Target, 7,8-dihydroneopterin aldolase from Acidobacteriota: MDQVFIHRLETYCIVGVNPWEREVQQKVCLDIVMDCSTREAAADDDMAKAVDYRAVAKAVLDLVTNSRFYLVEALAEAVAKLILEVQPRVQAVTVTVSKPGAVRFAQEVGVRIRREREKPQ

Starting nanobody, numbered sequentially along the chain: EVQLVESGGGLVQTGGSLRLSCTASGSDVGFAYMGWYRQVPGTQYELVAGITIGGIINYEDSVKGRFTISRDNAKNTLYLQMNSLKPEDTGMYYCAGLSPYKATLSWGQGTQVTVSS

Here is the predicted structure of the unmutated complex.
């Protein structure tokens, strides 16, 4: 399936279980890949049929910057849920949340999840 | 333990207006995202409109220009102004919020909107 992506979206937020992590914002980096067909938008050069990646980025930054999750897994889940709620054309989203420099000798550590739109009932 | 309570639903003629309200109470009421959802019986829930805590808004295409979402963060209240109502807008309207502390939506009980022709 075609993909629309946002690469290396960076901000700061409260994340982590350690007492110091509850007091100090940490840099987080997000990579977002949205599975959706681009054929309709391209056929008529029609923005109304495209995924609005600018609107996605703004909404994600607002959520993450104001978040205080204990686990990066929970942050990733919330971001995936948000994207699926605000962009109905997206059939599945892959969200990577990384913490640069959080582990000695690792450039970054994090989680990557994939969430598909639930089947209609 | 958060509660979302909707109000403002009712019966209205085609072309009429309604204003829905949703008040959040309890702990953790600072939702990062809130939205209005609707369901016609036997169908899936659909997002009508959503708004982030910072004011980024999205609308479902069929309601753009007719519905206006807003939130008052100080009062923990979400609003939906619905103008130029059509019979296809009939359904149960739910308020939902995405907590910055959990990865799950909190839902209200719903308020019925019925638009007669």
């Amino acid at each position: 399936m075609d993909q629309v992506f946002i690469h290396r979206l960076e901000t700061y937020c409260i994340v982590g279980v350690n007492p110091w992590e509850r007091e100090v914002q940490q840099k987080v980096c997000l990579d977002i890949v949205m599975d959706c067909s681009t054929r309709e938008a391209a056929a008529d050069d029609d923005m109304a049929k495209a995924v609005d990646y600018r609107a996605v980025a703004k909404a994600v930054l607002d959520l993450v910057t104001n978040s205080r999750f204990y686990l990066v897994e929970a942050l990733a889940e919330a971001v995936a849920k948000l994207i699926l709620e605000v962009q109905p054309r997206v059939q599945a989203v892959t969200v990577t949340v990384s913490k640069p420099g959080a582990v000695r000798f690792a450039q970054e550590v994090g989680v990557r999840i994939r969430r598909e739109r639930e089947k209609p009932q | 333990e958060v509660q979302l309570v909707e109000s403002g639903g009712g019966l209205v003629q085609t072309g009429g207006s309604l204003r829905l309200s949703c008040t959040a109470s309890g702990s953790d009421v600072g939702f990062a995202y809130m939205g209005w959802y609707r369901q016609v019986p036997g169908t899936q829930y659909e997002l009508v409109a959503g708004i982030t805590i910072g004011g980024i808004i999205n609308y479902e295409d069929s309601v753009k220009g007719r519905f206006t979402i807003s939130r008052d963060n100080a009062k923990n209240t979400l609003y939906l102004q619905m103008n130029s109502l059509k019979p296809e807008d009939t359904g149960m309207y739910y308020c939902a919020g995405l907590s910055p502390y959990k990865a799950t939506l909190s839902w209200g009980q719903g308020t019925q909107v019925t638009v007669s022709s």

All structures and outcomes here are computed predictions, and none has been checked by experiment.

## Round 1: T52D

My guess from the prediction is that T52D, in the binder's CDR2, weakens binding. Neither the start nor this negatively charged variant is placed reliably on the target, so contacts cannot explain the loss. The start remains the working design.

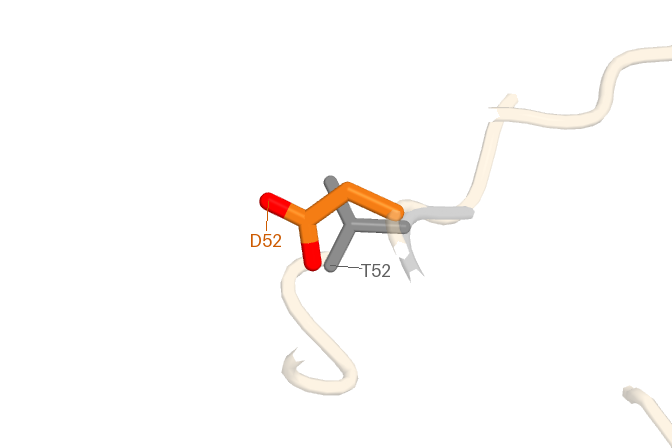
T52D, with the old binder laid onto the new pose and no target residue near enough to draw; close-ups show old side chains in gray, new ones in orange and target residues in blue. Only one of the repeated predictions is pictured each time, with dashes for its possible hydrogen bonds; the description keeps to bonds found in a majority of the models.

## Round 2: G54R

The predicted interaction suffers with G54R. A long, positive side chain replaces a flexible CDR2 glycine, but the pose remains uncertain and the cause unclear. G54 stays.

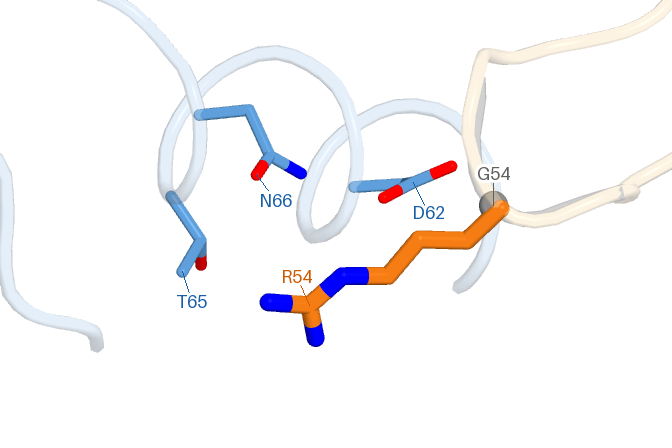
G54R with target D62, T65 and N66.

## Round 3: N58S

After N58S, the binder is expected to hold the target about as tightly as the working design does. One small polar CDR2 residue replaces another without settling the pose, and N58 is kept.

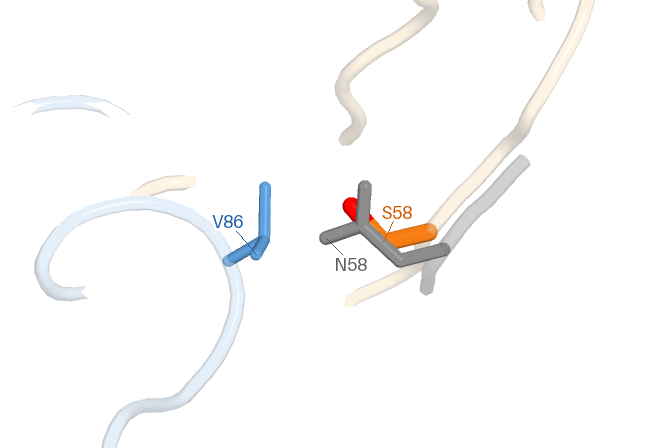
N58S with target V86.

## Round 4: Y33V, G54N, A103Y

The thing to know about Y33V, G54N and A103Y is that together they weaken the predicted interaction. They alter one position in each CDR, and with no dependable pose, none can be singled out. All are dropped.

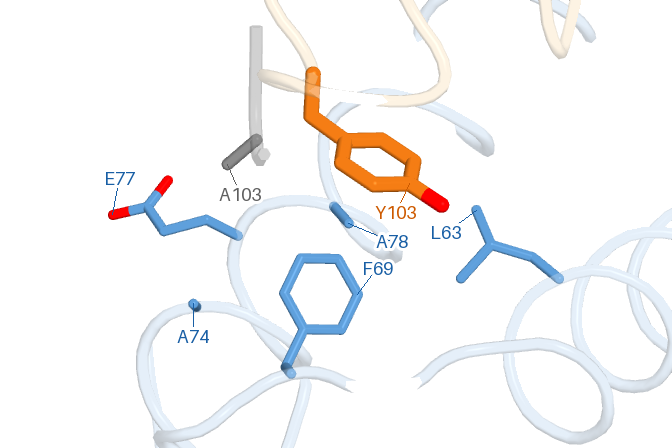
A103Y with target L63, F69, A74, E77 and A78.

## Round 5: T52N

My reading of the prediction is that T52N weakens binding. Again there are no trustworthy contacts, but a neutral amide loses here just as aspartate did, so charge is unlikely to be the whole problem. T52 stays.

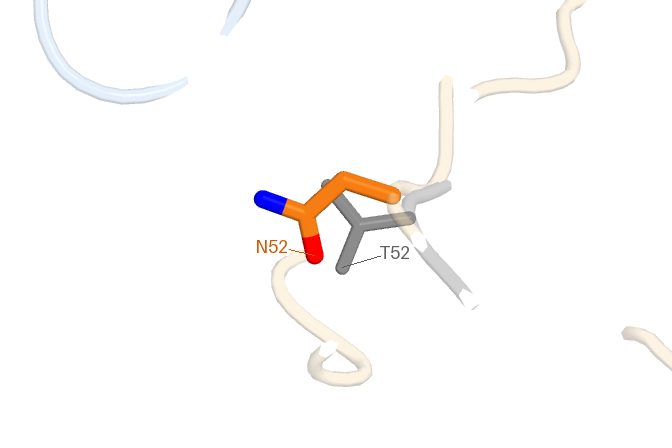
T52N, with the old binder laid onto the new pose and no target residue near enough to draw.

## Round 6: L98V

The modelled interaction suffers with L98V. This CDR3 side chain stays hydrophobic but loses some reach, though the unresolved pose cannot show whether that is the reason. L98 is retained.

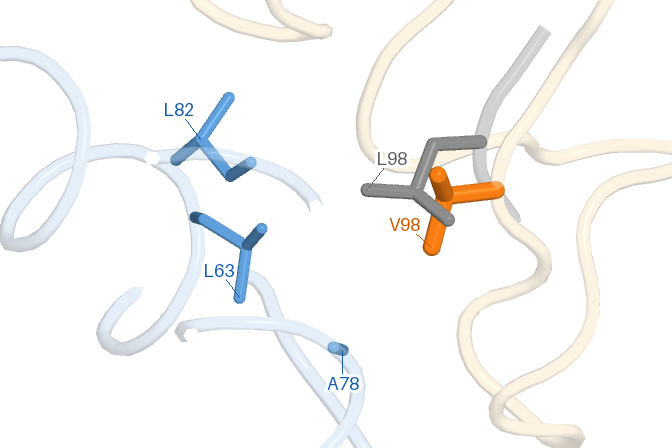
L98V with target L63, A78 and L82.

## Round 7: A103L

After A103L, the binder is predicted to grip more loosely than the working design. Extra hydrophobic bulk at this CDR3 position yields no definite pose, and the replacement is discarded.

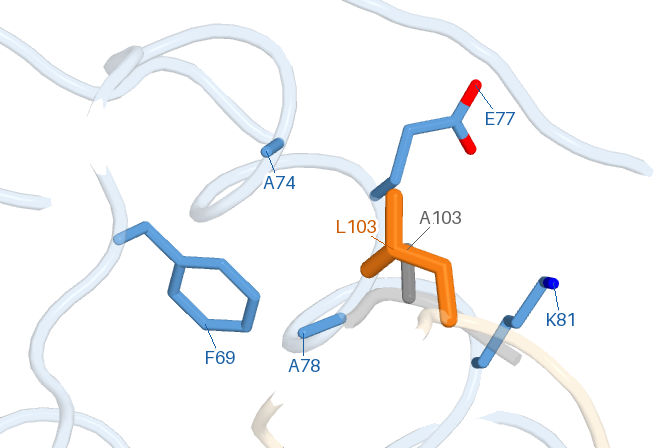
A103L with target F69, A74, E77, A78 and K81.

## Round 8: A103P

The point about A103P is that it greatly strengthens the predicted interaction. The binder now takes a well-defined position, with P103 resting against target F69 and A74.

Since leucine lost here, hydrophobicity alone is an unlikely explanation. Proline's ring closes onto its own backbone, so it may hold CDR3 in a suitable shape while offering a compact nonpolar surface. This becomes the working design.

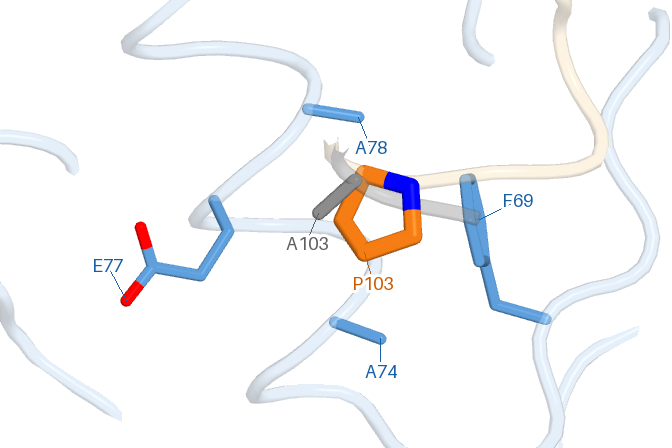
A103P with target F69, A74, E77 and A78.

## Round 9: A32L

I expect from the prediction that A32L weakens binding sharply. In the working design, A32 of CDR1 sits against target L63. With leucine the pose becomes unreliable, which suggests room for a methyl group and little more. A32 stays.

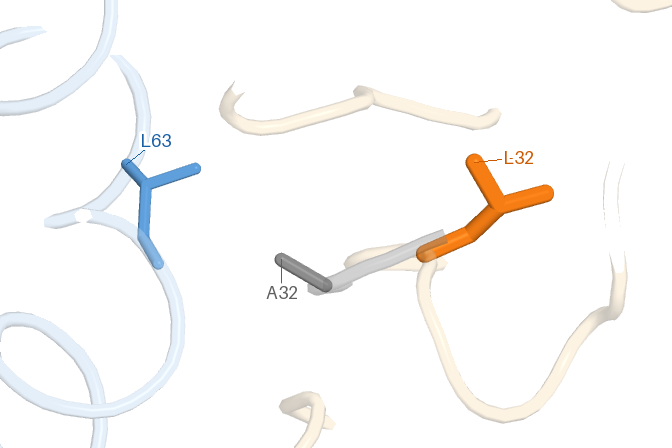
A32L with target L63, the variant laid onto the earlier design's pose.

## Round 10: A32M, T52W, Y101E

The computed interaction suffers badly with A32M, T52W and Y101E. Beforehand, A32 meets target L63, T52 grazes target A59 and V86, and Y101 of CDR3 leans on target R68. Afterward, no clear pose remains.

Crowding by methionine or tryptophan is plausible, as is the loss of tyrosine's ring, but these effects cannot be separated. None of the replacements is kept.

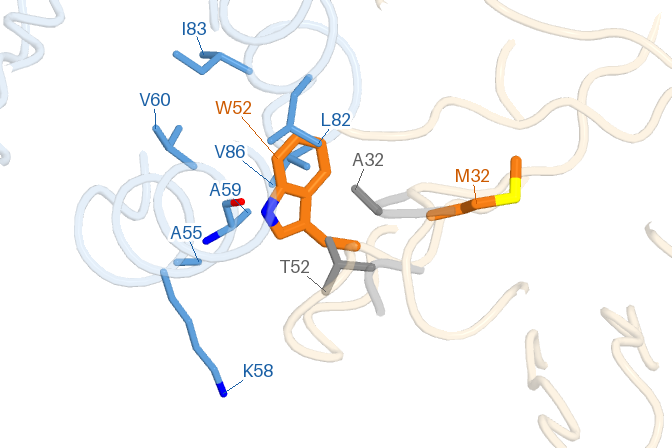
T52W and A32M with target A55, K58, A59, V60, L82, I83 and V86, the variant laid onto the earlier design's pose.

## Round 11: L105R

After L105R, the binder is predicted to hold on more tightly than the working design does. In CDR3, leucine lay against target K81, whereas the positive arginine forms a salt bridge with the negative target E85.

The wider interface shifts too. Binder L47 reaches E85, and T52 gains close contact and a hydrogen bond with target D62. Meanwhile, binder A32 eases away from target L63, and Y33 leaves target E85 and V86. The gain may therefore reflect reseating as well as charge pairing. R105 joins the working design.

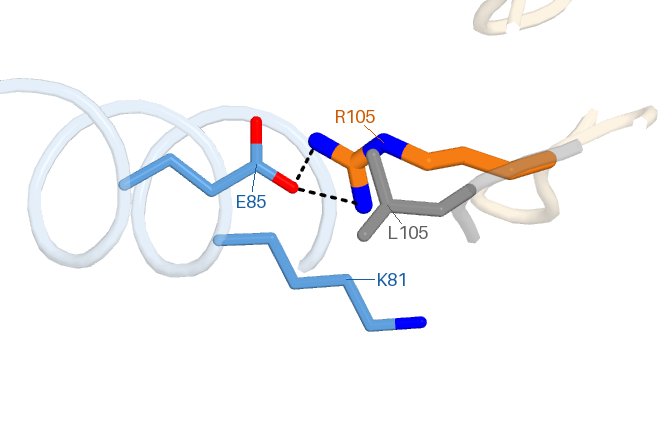
L105R with target K81 and E85.

## Round 12: P100I

What matters about P100I is that it greatly weakens the predicted interaction. P100 in CDR3 makes backbone-to-backbone hydrogen bonds with target loop residues R68 and F69, and isoleucine keeps only the bond to R68.

Binder T52 and I56 also lose their snug fit against target D62, and L47 leaves target E85. Renewed contacts from binder A32 to target L63 and Y33 to target V86 do not compensate. Proline probably shapes the loop in a way that supports the whole pose, and it stays.

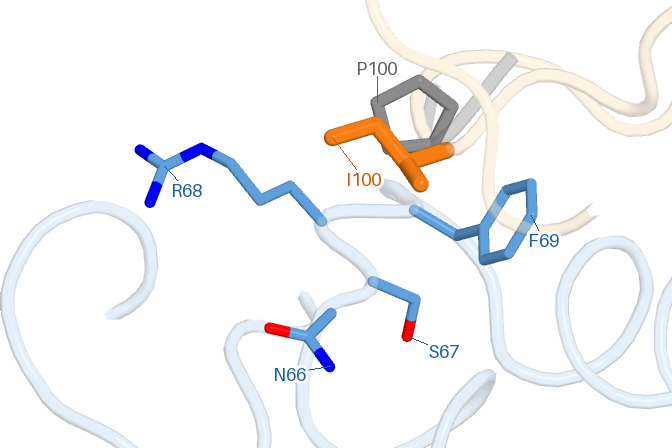
P100I with target N66, S67, R68 and F69.

## Round 13: A32L

My guess from the prediction is that A32L, now alongside R105, weakens binding severely. Alanine only brushes target L63 in this working design, yet leucine again leaves the pose unresolved. A light contact need not mean spare room, and A32 is kept.

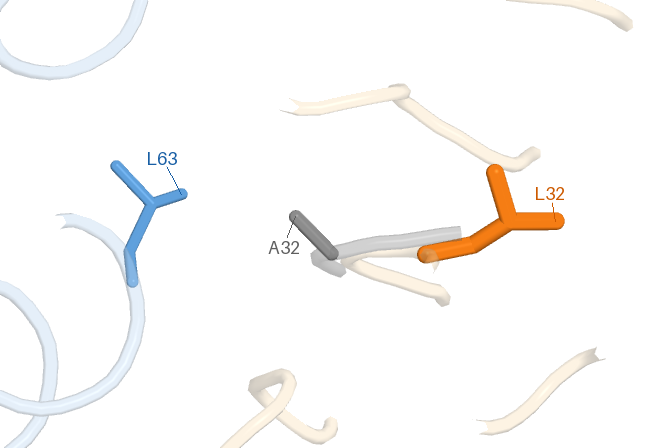
A32L with target L63, the variant laid onto the earlier design's pose.

## Round 14: N58F, Y101I, R105L

The predicted interaction benefits from N58F, Y101I and R105L together. Where N58 touched target V86, F58 spreads across target A55, A59 and V86, a nonpolar helical patch that should suit an aromatic ring. I101 only skims target R68 and F69, whereas tyrosine lay firmly on R68. The restored L105 gives up the salt bridge and lies along target K81 and E85.

Elsewhere, binder A32, Y33 and L98 settle against target L63, V86 and L82, respectively. Binder L47 loses target E85, I56 loses target D62, and P100 loses its backbone bond to target F69, so that bond alone probably does not explain round 12.

Broader hydrophobic contact is a plausible reason for the gain, but no single replacement can take the credit. All three enter the working design.

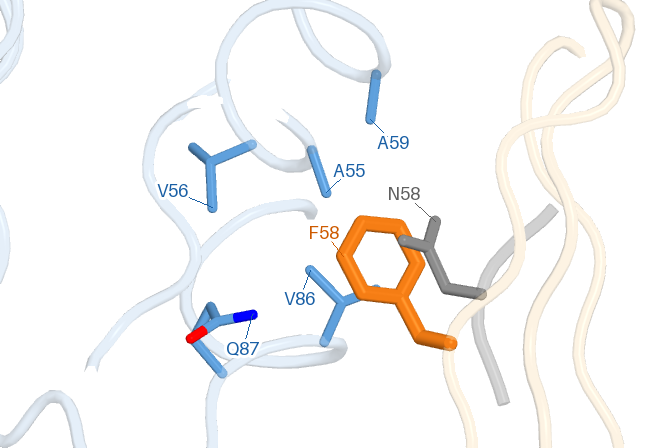
N58F with target A55, V56, A59, V86 and Q87.

## Round 15: T52I, F58L, S99R

After T52I, F58L and S99R, the binder is expected to hold on far more loosely than the working design does. T52 had touched target A59 and D62 and hydrogen-bonded to D62, which isoleucine's side chain cannot do. Leucine lacks the broad ring that covered target A55, A59 and V86. Arginine adds bulk and charge in CDR3, where S99 just reached target F69.

Any of these could explain why the pose dissolves, and all are set aside.

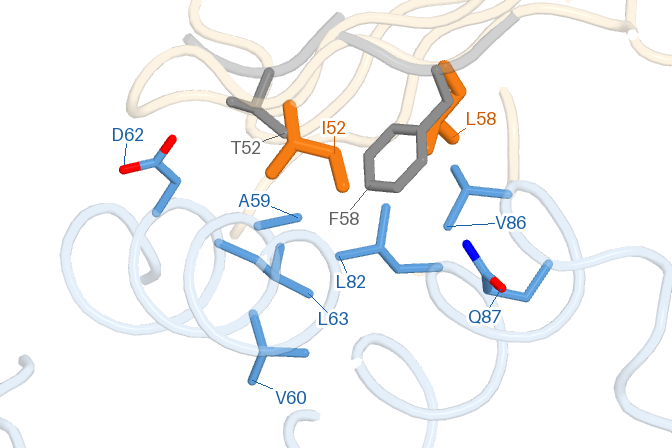
F58L and T52I with target A59, V60, D62, L63, L82, V86 and Q87, the variant laid onto the earlier design's pose.

## Round 16: M34Q

The thing to note about M34Q is that it weakens the predicted interaction. Neither side chain at this CDR1 position touches the target consistently, and a new contact between binder P100 and target S67 does not explain the loss. This position usually points into the nanobody's core, so a polar glutamine may disturb the support beneath the loops. M34 stays.

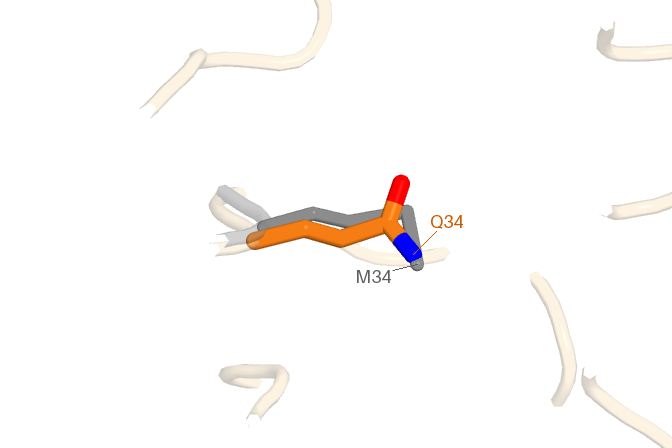
M34Q, with no target residue near enough to draw.

## What the target wants

The best design comes from round 14. It differs from the start by N58F, Y101I and A103P, with far stronger predicted binding and a confidently modelled interface.

Final sequence: EVQLVESGGGLVQTGGSLRLSCTASGSDVGFAYMGWYRQVPGTQYELVAGITIGGIIFYEDSVKGRFTISRDNAKNTLYLQMNSLKPEDTGMYYCAGLSPIKPTLSWGQGTQVTVSS

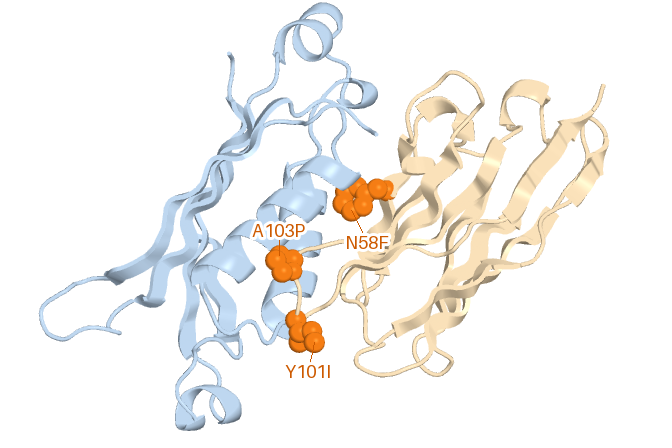
The final complex, with the target in pale blue, the binder in pale orange and side chains that differ from the start as orange spheres.

The predictions favor a binder that covers the target's helices with well-fitted nonpolar side chains. The clearest gain is proline at binder position 103, which ends up against target F69, A74, E77 and A78. A second proline, P100, bonds through its backbone to target R68. Around them, binder F58 covers target A55, A59 and V86, Y33 meets L82 and V86, L98 meets L63 and L82, and I56 meets A55, K58 and A59.

The target's acidic residues take polar partners. Target D62 hydrogen-bonds with binder T52 and the backbone of G54, and target E85 with framework Y37. Binder position 105 can meet E85 with either arginine or leucine, so the salt bridge appears optional.

The predictions argue against enlarging binder A32, giving up either proline, or making M34 polar. More tentatively, since the evidence comes from uncertain poses or combined replacements, they also favor leaving T52, G54 and L98 as they are.